# Changes to an antibody Fv against the PDZ domain of human Ligand of Numb protein X 2

Target, the PDZ domain of human Ligand of Numb protein X 2: TIEIHRSNPYIQLGISIVGGNETPLINIVIQEVYRDGVIARDGRLLAGDQILQVNNYNISNVSHNYARAVLSQPCNTLHLTVLRER

Starting Fv and first template, numbered sequentially along each chain: VH: EVQLVQSGAEVKKPGASVKVSCKASGYTFSMYSIHWVRQAPGQGLEWIGGISLLFGIIKYRRKFQGRVTMTADTSTSTVYMELSSLRSEDTAVYYCTRQDNTPVSDSFAYWGQGTLVTVSS VL: DVQVTQSPSSLSASVGDRVTITCRSSQSVTDEYGLADLSWYLHKPGKAPQLLIYGASYRASGVPDRFSGSGSGTDFTLTISSLQPEDFATYYCLQSYSKPWTFGQGTKVEIK

All structures and binding outcomes here are computed predictions, with no experimental measurements behind them.

## 1. Heavy Asp100 and light Leu35

The variant with asparagine in place of heavy Asp100 and phenylalanine in place of light Leu35 is predicted to engage the target far less strongly than the template. Heavy Asp100 hydrogen-bonds to target Tyr34 but lies near the like charge of target Glu32, while light Leu35 rests against target Arg68. Removing the charge might relieve repulsion, but the variant cannot be placed reliably, so neither change can be judged separately. The template stays.

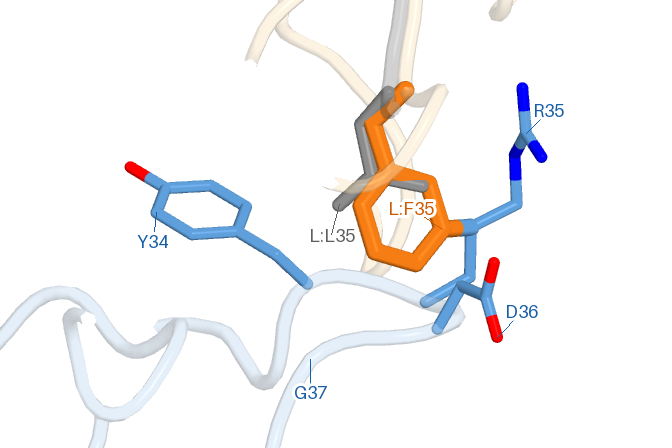
Phenylalanine (orange) in place of light Leu35 (gray) is shown with target Tyr34, Arg35, Asp36 and Gly37 (blue), the old binder laid onto the new pose. The close-ups each come from a single predicted structure, whose polar contacts are dashed; the text goes by what most predictions agree on, which may be fewer bonds.

## 2. Heavy Ser30, Asn101 and Val104

For threonine in place of heavy Ser30, leucine in place of heavy Asn101 and isoleucine in place of heavy Val104, the predicted outcome is a loss of affinity. Of these, only Asn101, in CDR-H3, is closely engaged in the template: its backbone pairs with that of target Ile17, and it hydrogen-bonds to target Gln31. Leucine's lack of a polar group is a plausible cause, although the variant's pose is uncertain.

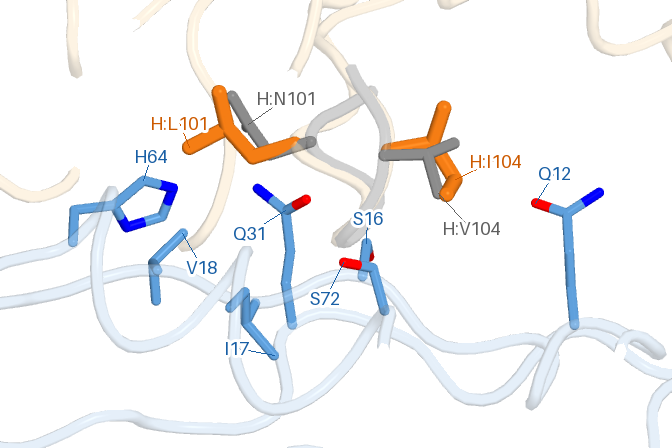
Leucine in place of heavy Asn101 and isoleucine in place of heavy Val104 appear with target Gln12, Ile17, Gln31 and Ser72.

## 3. Heavy Tyr32 and Phe55

Lysine in place of heavy Tyr32 and glycine in place of heavy Phe55 leave the predicted hold on the target slightly looser than the template's. In CDR-H1, the tyrosine hydrogen-bonds to target Glu32 and the backbone of target Gln31. Lysine forms a salt bridge with that glutamate and hydrogen-bonds to target Ser16, Gln31 and Tyr34. In CDR-H2, however, glycine gives up the ring's contact with target Thr23, Pro24 and Leu25, which may outweigh the polar gains. Neither change is kept.

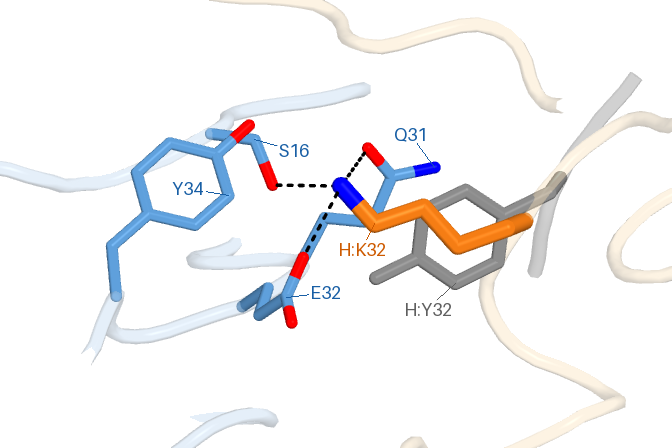
Lysine in place of heavy Tyr32 is shown with target Ser16, Gln31, Glu32 and Tyr34.

## 4. Light Asp31 and Tyr33

The variant with tryptophan in place of both light Asp31 and light Tyr33 is modelled to engage the target far less strongly than the template. In CDR-L1, the aspartate forms a salt bridge with target Arg68, and the tyrosine lies along the same helix at target Asn65, Tyr66 and Ala69. No dependable pose emerges, but the lost charge and added bulk could both be responsible.

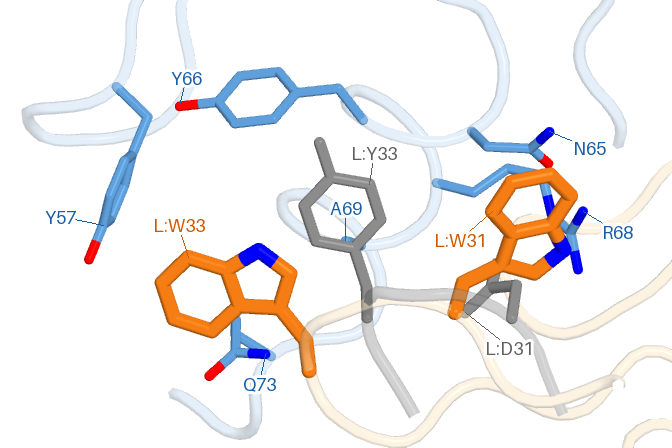
Tryptophans in place of light Asp31 and Tyr33 appear with target Asn65, Tyr66, Arg68 and Ala69.

## 5. Heavy Asn101, Val104 and Asp106

For methionine in place of heavy Asn101, leucine in place of heavy Val104 and glutamine in place of heavy Asp106, the prediction is a large loss of affinity. In the template, the valine only grazes target Gln12 and Ser72, as the aspartate does target Arg68. Suspicion therefore falls on replacing the hydrogen-bonding asparagine, though the new arrangement is too uncertain to confirm this.

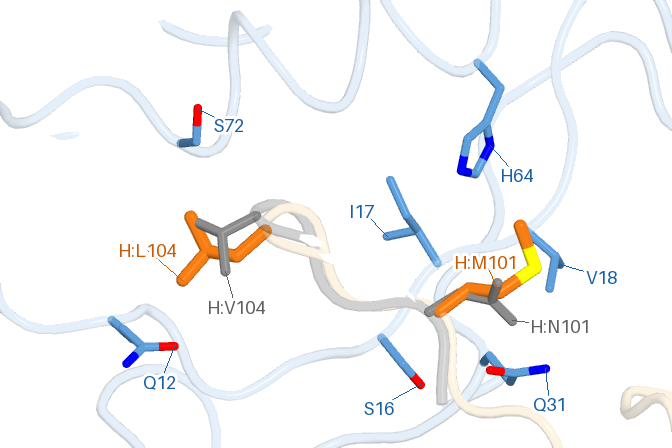
Methionine in place of heavy Asn101 and leucine in place of heavy Val104 are drawn with target Gln12, Ile17, Gln31 and Ser72.

## 6. Heavy Leu54 and Asp106

Lysine in place of heavy Leu54 and histidine in place of heavy Asp106 leave the computed hold far looser than the template's. The leucine, in CDR-H2, sits against target Val18, a nonpolar partner that would be expected to suit a charged side chain poorly. Histidine also removes a negative charge near target Arg68. Both explanations are inferences, since the variant has no well-defined pose.

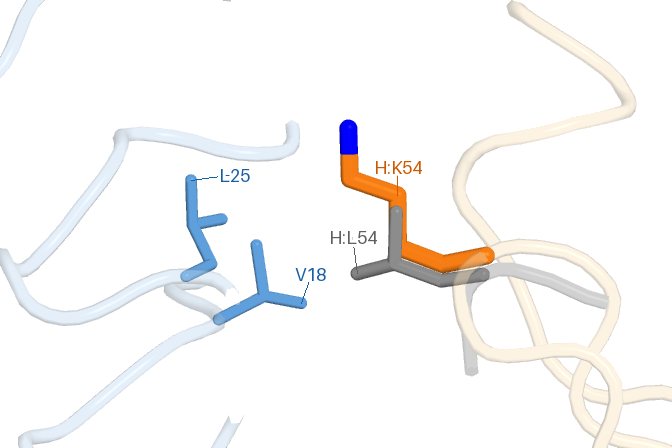
Lysine in place of heavy Leu54 is shown with target Val18 and Leu25.

## 7. Heavy Asn101 and light Asp31

The variant with tyrosine in place of heavy Asn101 and arginine in place of light Asp31 is predicted to engage the target far less strongly than the template. Its contacts cannot be assigned with confidence. Tyrosine may be too large where asparagine pairs with the strand at target Ile17, and arginine may repel target Arg68, the aspartate's salt-bridge partner.

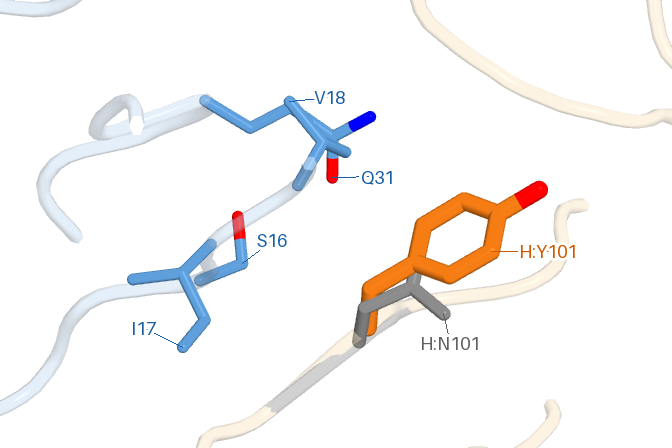
Tyrosine in place of heavy Asn101 appears with target Ser16, Ile17, Val18 and Gln31.

## 8. Heavy Met31 and light Glu32

For valine in place of heavy Met31 and histidine in place of light Glu32, the predicted outcome is a loss of affinity. The shorter valine keeps the backbone hydrogen bond to target Gln31 but loses methionine's packing there, and histidine loses a marginal contact with target Asn65. Elsewhere, heavy Tyr32 releases the backbone of target Gln31, and light Asp31 loses its salt bridge to target Arg68. These losses apparently outweigh gains such as a backbone hydrogen bond from heavy Val104 to that arginine.

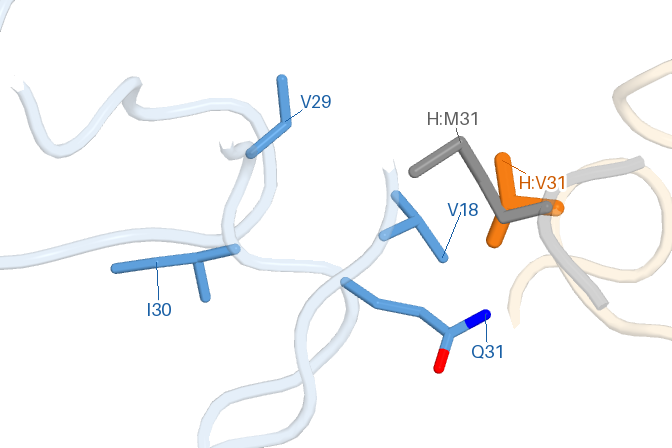
Valine in place of heavy Met31 is shown with target Val18, Val29, Ile30 and Gln31.

## 9. Heavy Pro103 and Asp106

Leucine in place of heavy Pro103 and tyrosine in place of heavy Asp106 leave the modelled hold looser than the template's. Leucine retains proline's contacts with target Ile15 and Leu71 and trades target Ser72 for Ile17. Tyrosine leans on target Arg68, which also gains hydrogen bonds from the CDR-H3 backbone. However, the arginine loses its salt bridge with light Asp31, and heavy Asp100 loses its bond to target Tyr34, which may cost more than the new contacts return. The starting Fv remains the template.

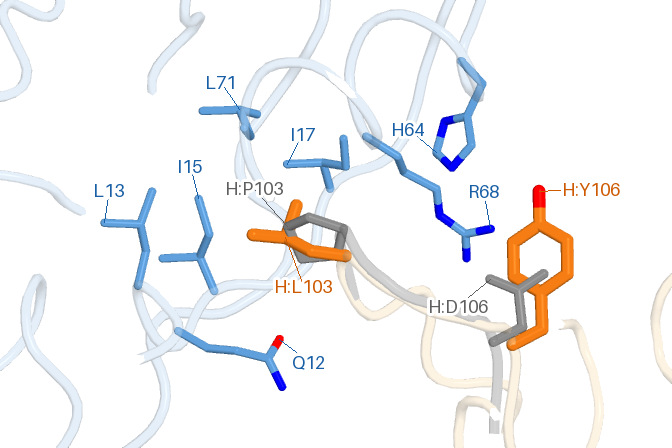
Leucine in place of heavy Pro103 and tyrosine in place of heavy Asp106 appear with target Ile15, Ile17, Arg68 and Leu71.

## 10. Heavy Leu54 and light Leu35

The variant with valine in place of heavy Leu54 and isoleucine in place of light Leu35 is predicted to engage the target slightly more strongly, and becomes the template. Valine preserves the contact with target Val18, while isoleucine reaches target Ala69 as well as Arg68. Heavy Asp106 now forms a salt bridge with that arginine, heavy Phe55 meets target Val18 and heavy Val104 meets target Gln12, although heavy Pro103 leaves target Ile15. A closer fit around the helix may explain the small gain.

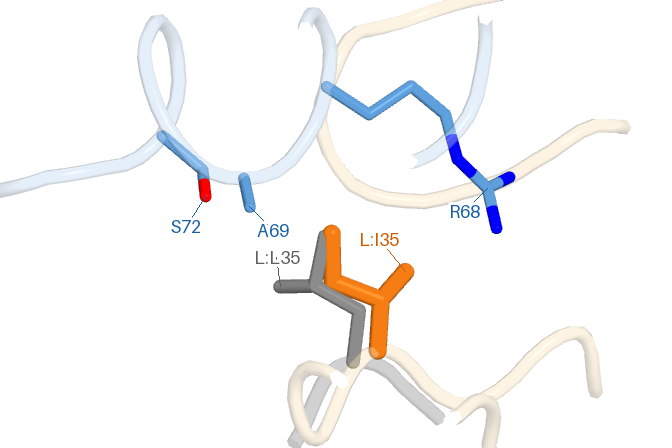
Isoleucine in place of light Leu35 is drawn with target Arg68, Ala69 and Ser72.

## 11. Heavy Tyr32, Val54 and Val104

For asparagine in place of heavy Tyr32, isoleucine in place of heavy Val54 and alanine in place of heavy Val104, the predicted outcome is a gain of affinity. Asparagine still touches target Gln31 but lacks tyrosine's hydrogen bonds, isoleucine stays on target Val18, and alanine largely withdraws from target Gln12. The contacts do not explain the improvement. All three changes are carried forward.

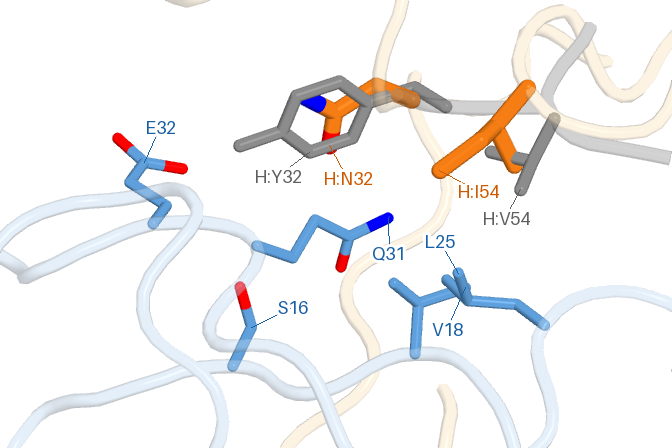
Asparagine in place of heavy Tyr32 and isoleucine in place of heavy Val54 appear with target Val18, Leu25, Gln31 and Glu32.

## 12. Heavy Met31 and Asn101

Serine in place of heavy Met31 and isoleucine in place of heavy Asn101 leave the predicted hold far looser than the template's. Both original residues engage target Gln31. Serine may be too short to cover it, and isoleucine has no side-chain group to hydrogen-bond with it, but no trustworthy pose is available to check either idea.

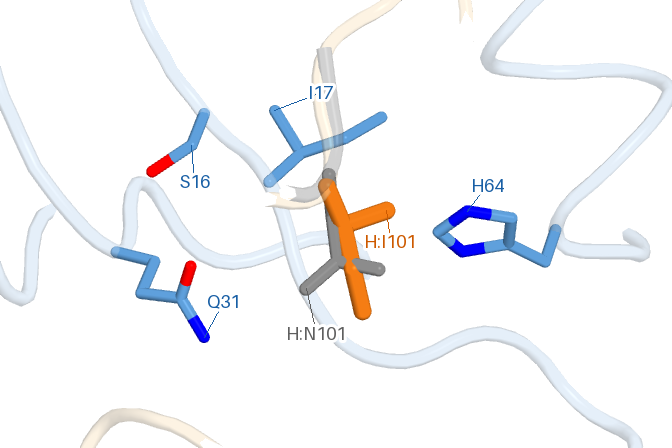
Isoleucine in place of heavy Asn101 is shown with target Ser16, Ile17, Gln31 and His64.

## 13. Heavy Met31 and Phe55, and light Asp37

The variant with glutamine in place of heavy Met31, tyrosine in place of heavy Phe55 and glutamate in place of light Asp37 is computed to engage the target less strongly than the template. The new glutamine keeps the backbone bond to target Gln31 but no longer packs against it. Tyrosine exchanges contact with target Val18 for packing and a hydrogen bond at target Gly19, and heavy Ile54 reaches target Leu25. Glutamate preserves the salt bridge to target Arg68, while light Ile35 loses target Ala69. The lost packing may account for the decline, and the template stays.

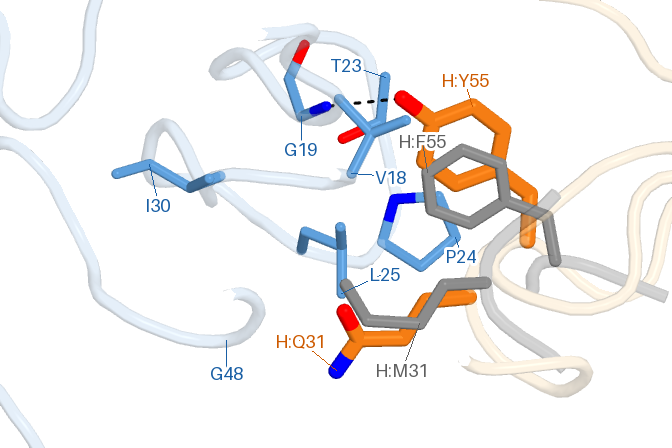
Tyrosine in place of heavy Phe55 and glutamine in place of heavy Met31 appear with target Val18, Gly19, Pro24, Leu25 and Ile30.

## 14. Heavy Asn32 and Phe55

For histidine in place of heavy Asn32 and tyrosine in place of heavy Phe55, the predicted outcome is a gain of affinity. Histidine keeps asparagine's packing on target Gln31 and adds hydrogen bonds to target Gln31 and Glu32. Tyrosine again leaves target Val18, covers target Gly19, Thr23, Pro24 and Leu25, and bonds to the glycine's backbone, presumably through its hydroxyl. Its similar contacts in variant 13 suggest that the accompanying changes separate the two outcomes. This variant becomes the template.

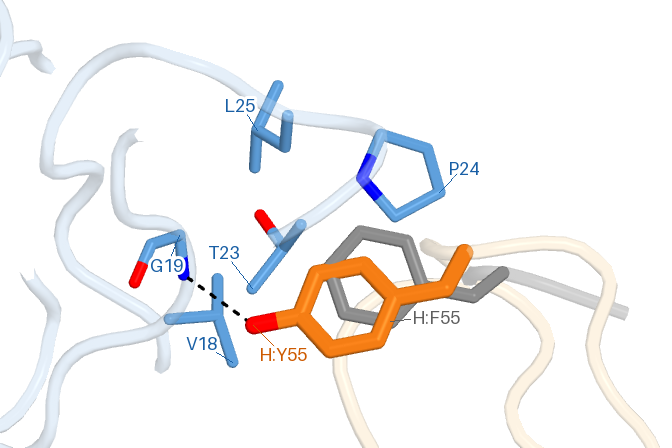
Tyrosine in place of heavy Phe55 is drawn with target Val18, Gly19, Thr23, Pro24 and Leu25.

## 15. Heavy Thr102 and Ala104

Leucine in place of heavy Thr102 and valine in place of heavy Ala104 leave the modelled hold slightly tighter than the template's. Leucine keeps threonine's contact with target Tyr34 and extends to target Ser16, while valine restores packing against target Gln12. The larger nonpolar side chains probably fill the space around CDR-H3 a little better, and both are kept.

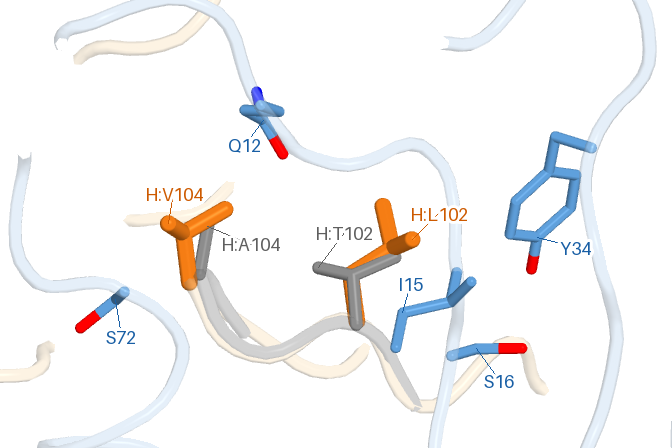
Leucine in place of heavy Thr102 and valine in place of heavy Ala104 appear with target Gln12, Ser16 and Tyr34.

## The resulting design

Variant 15 is the best overall: VH: EVQLVQSGAEVKKPGASVKVSCKASGYTFSMHSIHWVRQAPGQGLEWIGGISLIYGIIKYRRKFQGRVTMTADTSTSTVYMELSSLRSEDTAVYYCTRQDNLPVSDSFAYWGQGTLVTVSS VL: DVQVTQSPSSLSASVGDRVTITCRSSQSVTDEYGIADLSWYLHKPGKAPQLLIYGASYRASGVPDRFSGSGSGTDFTLTISSLQPEDFATYYCLQSYSKPWTFGQGTKVEIK

It differs from the start at heavy His32, Ile54, Tyr55 and Leu102 and at light Ile35. It is predicted to bind far better than the starting Fv, and its interface is modelled with moderate confidence.

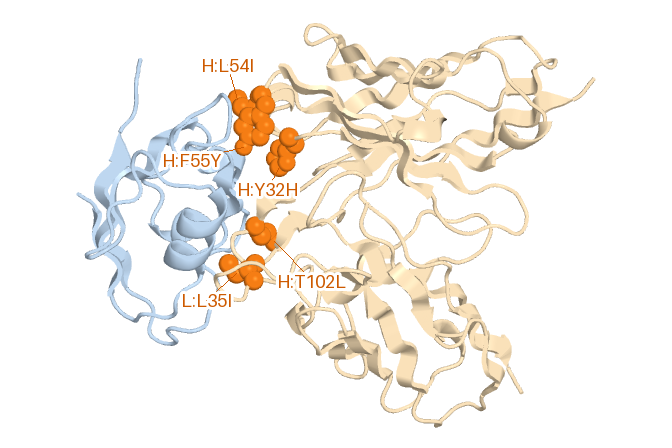
The whole final complex shows the target in pale blue and the binder in pale orange, with side chains that differ from the start as orange spheres.

## What the predictions favor

Every variant combines changes, so preferences at single positions are inferred. Along the target's strands, the predictions favor asparagine at heavy 101, pairing with target Ile17 and bonding to target Gln31. They also favor a long methionine at heavy 31 against that glutamine, and a hydrogen-bonding histidine at heavy 32. Heavy Arg98, never varied, pairs with target Glu32, and heavy Asp100 bonds to target Tyr34.

At the helix, the predictions favor acidic residues around target Arg68, at light 31 and 37 and possibly heavy 106, with packing from light Tyr33, light Ile35 and heavy Pro103. Near target Val18 and the loop through Leu25, they favor a branched aliphatic residue at heavy 54 and an aromatic ring at heavy 55. Leucine at heavy 102 with valine at heavy 104 adds a little more.

The changes to avoid are those seen only in variants with weaker predicted binding: hydrophobic or aromatic replacements for heavy Asn101, replacement of heavy Met31, lysine at heavy 54, glycine at heavy 55, and removal of negative charge near target Arg68. Extra contacts do not appear to compensate when the salt bridge from light Asp31 to that arginine is lost.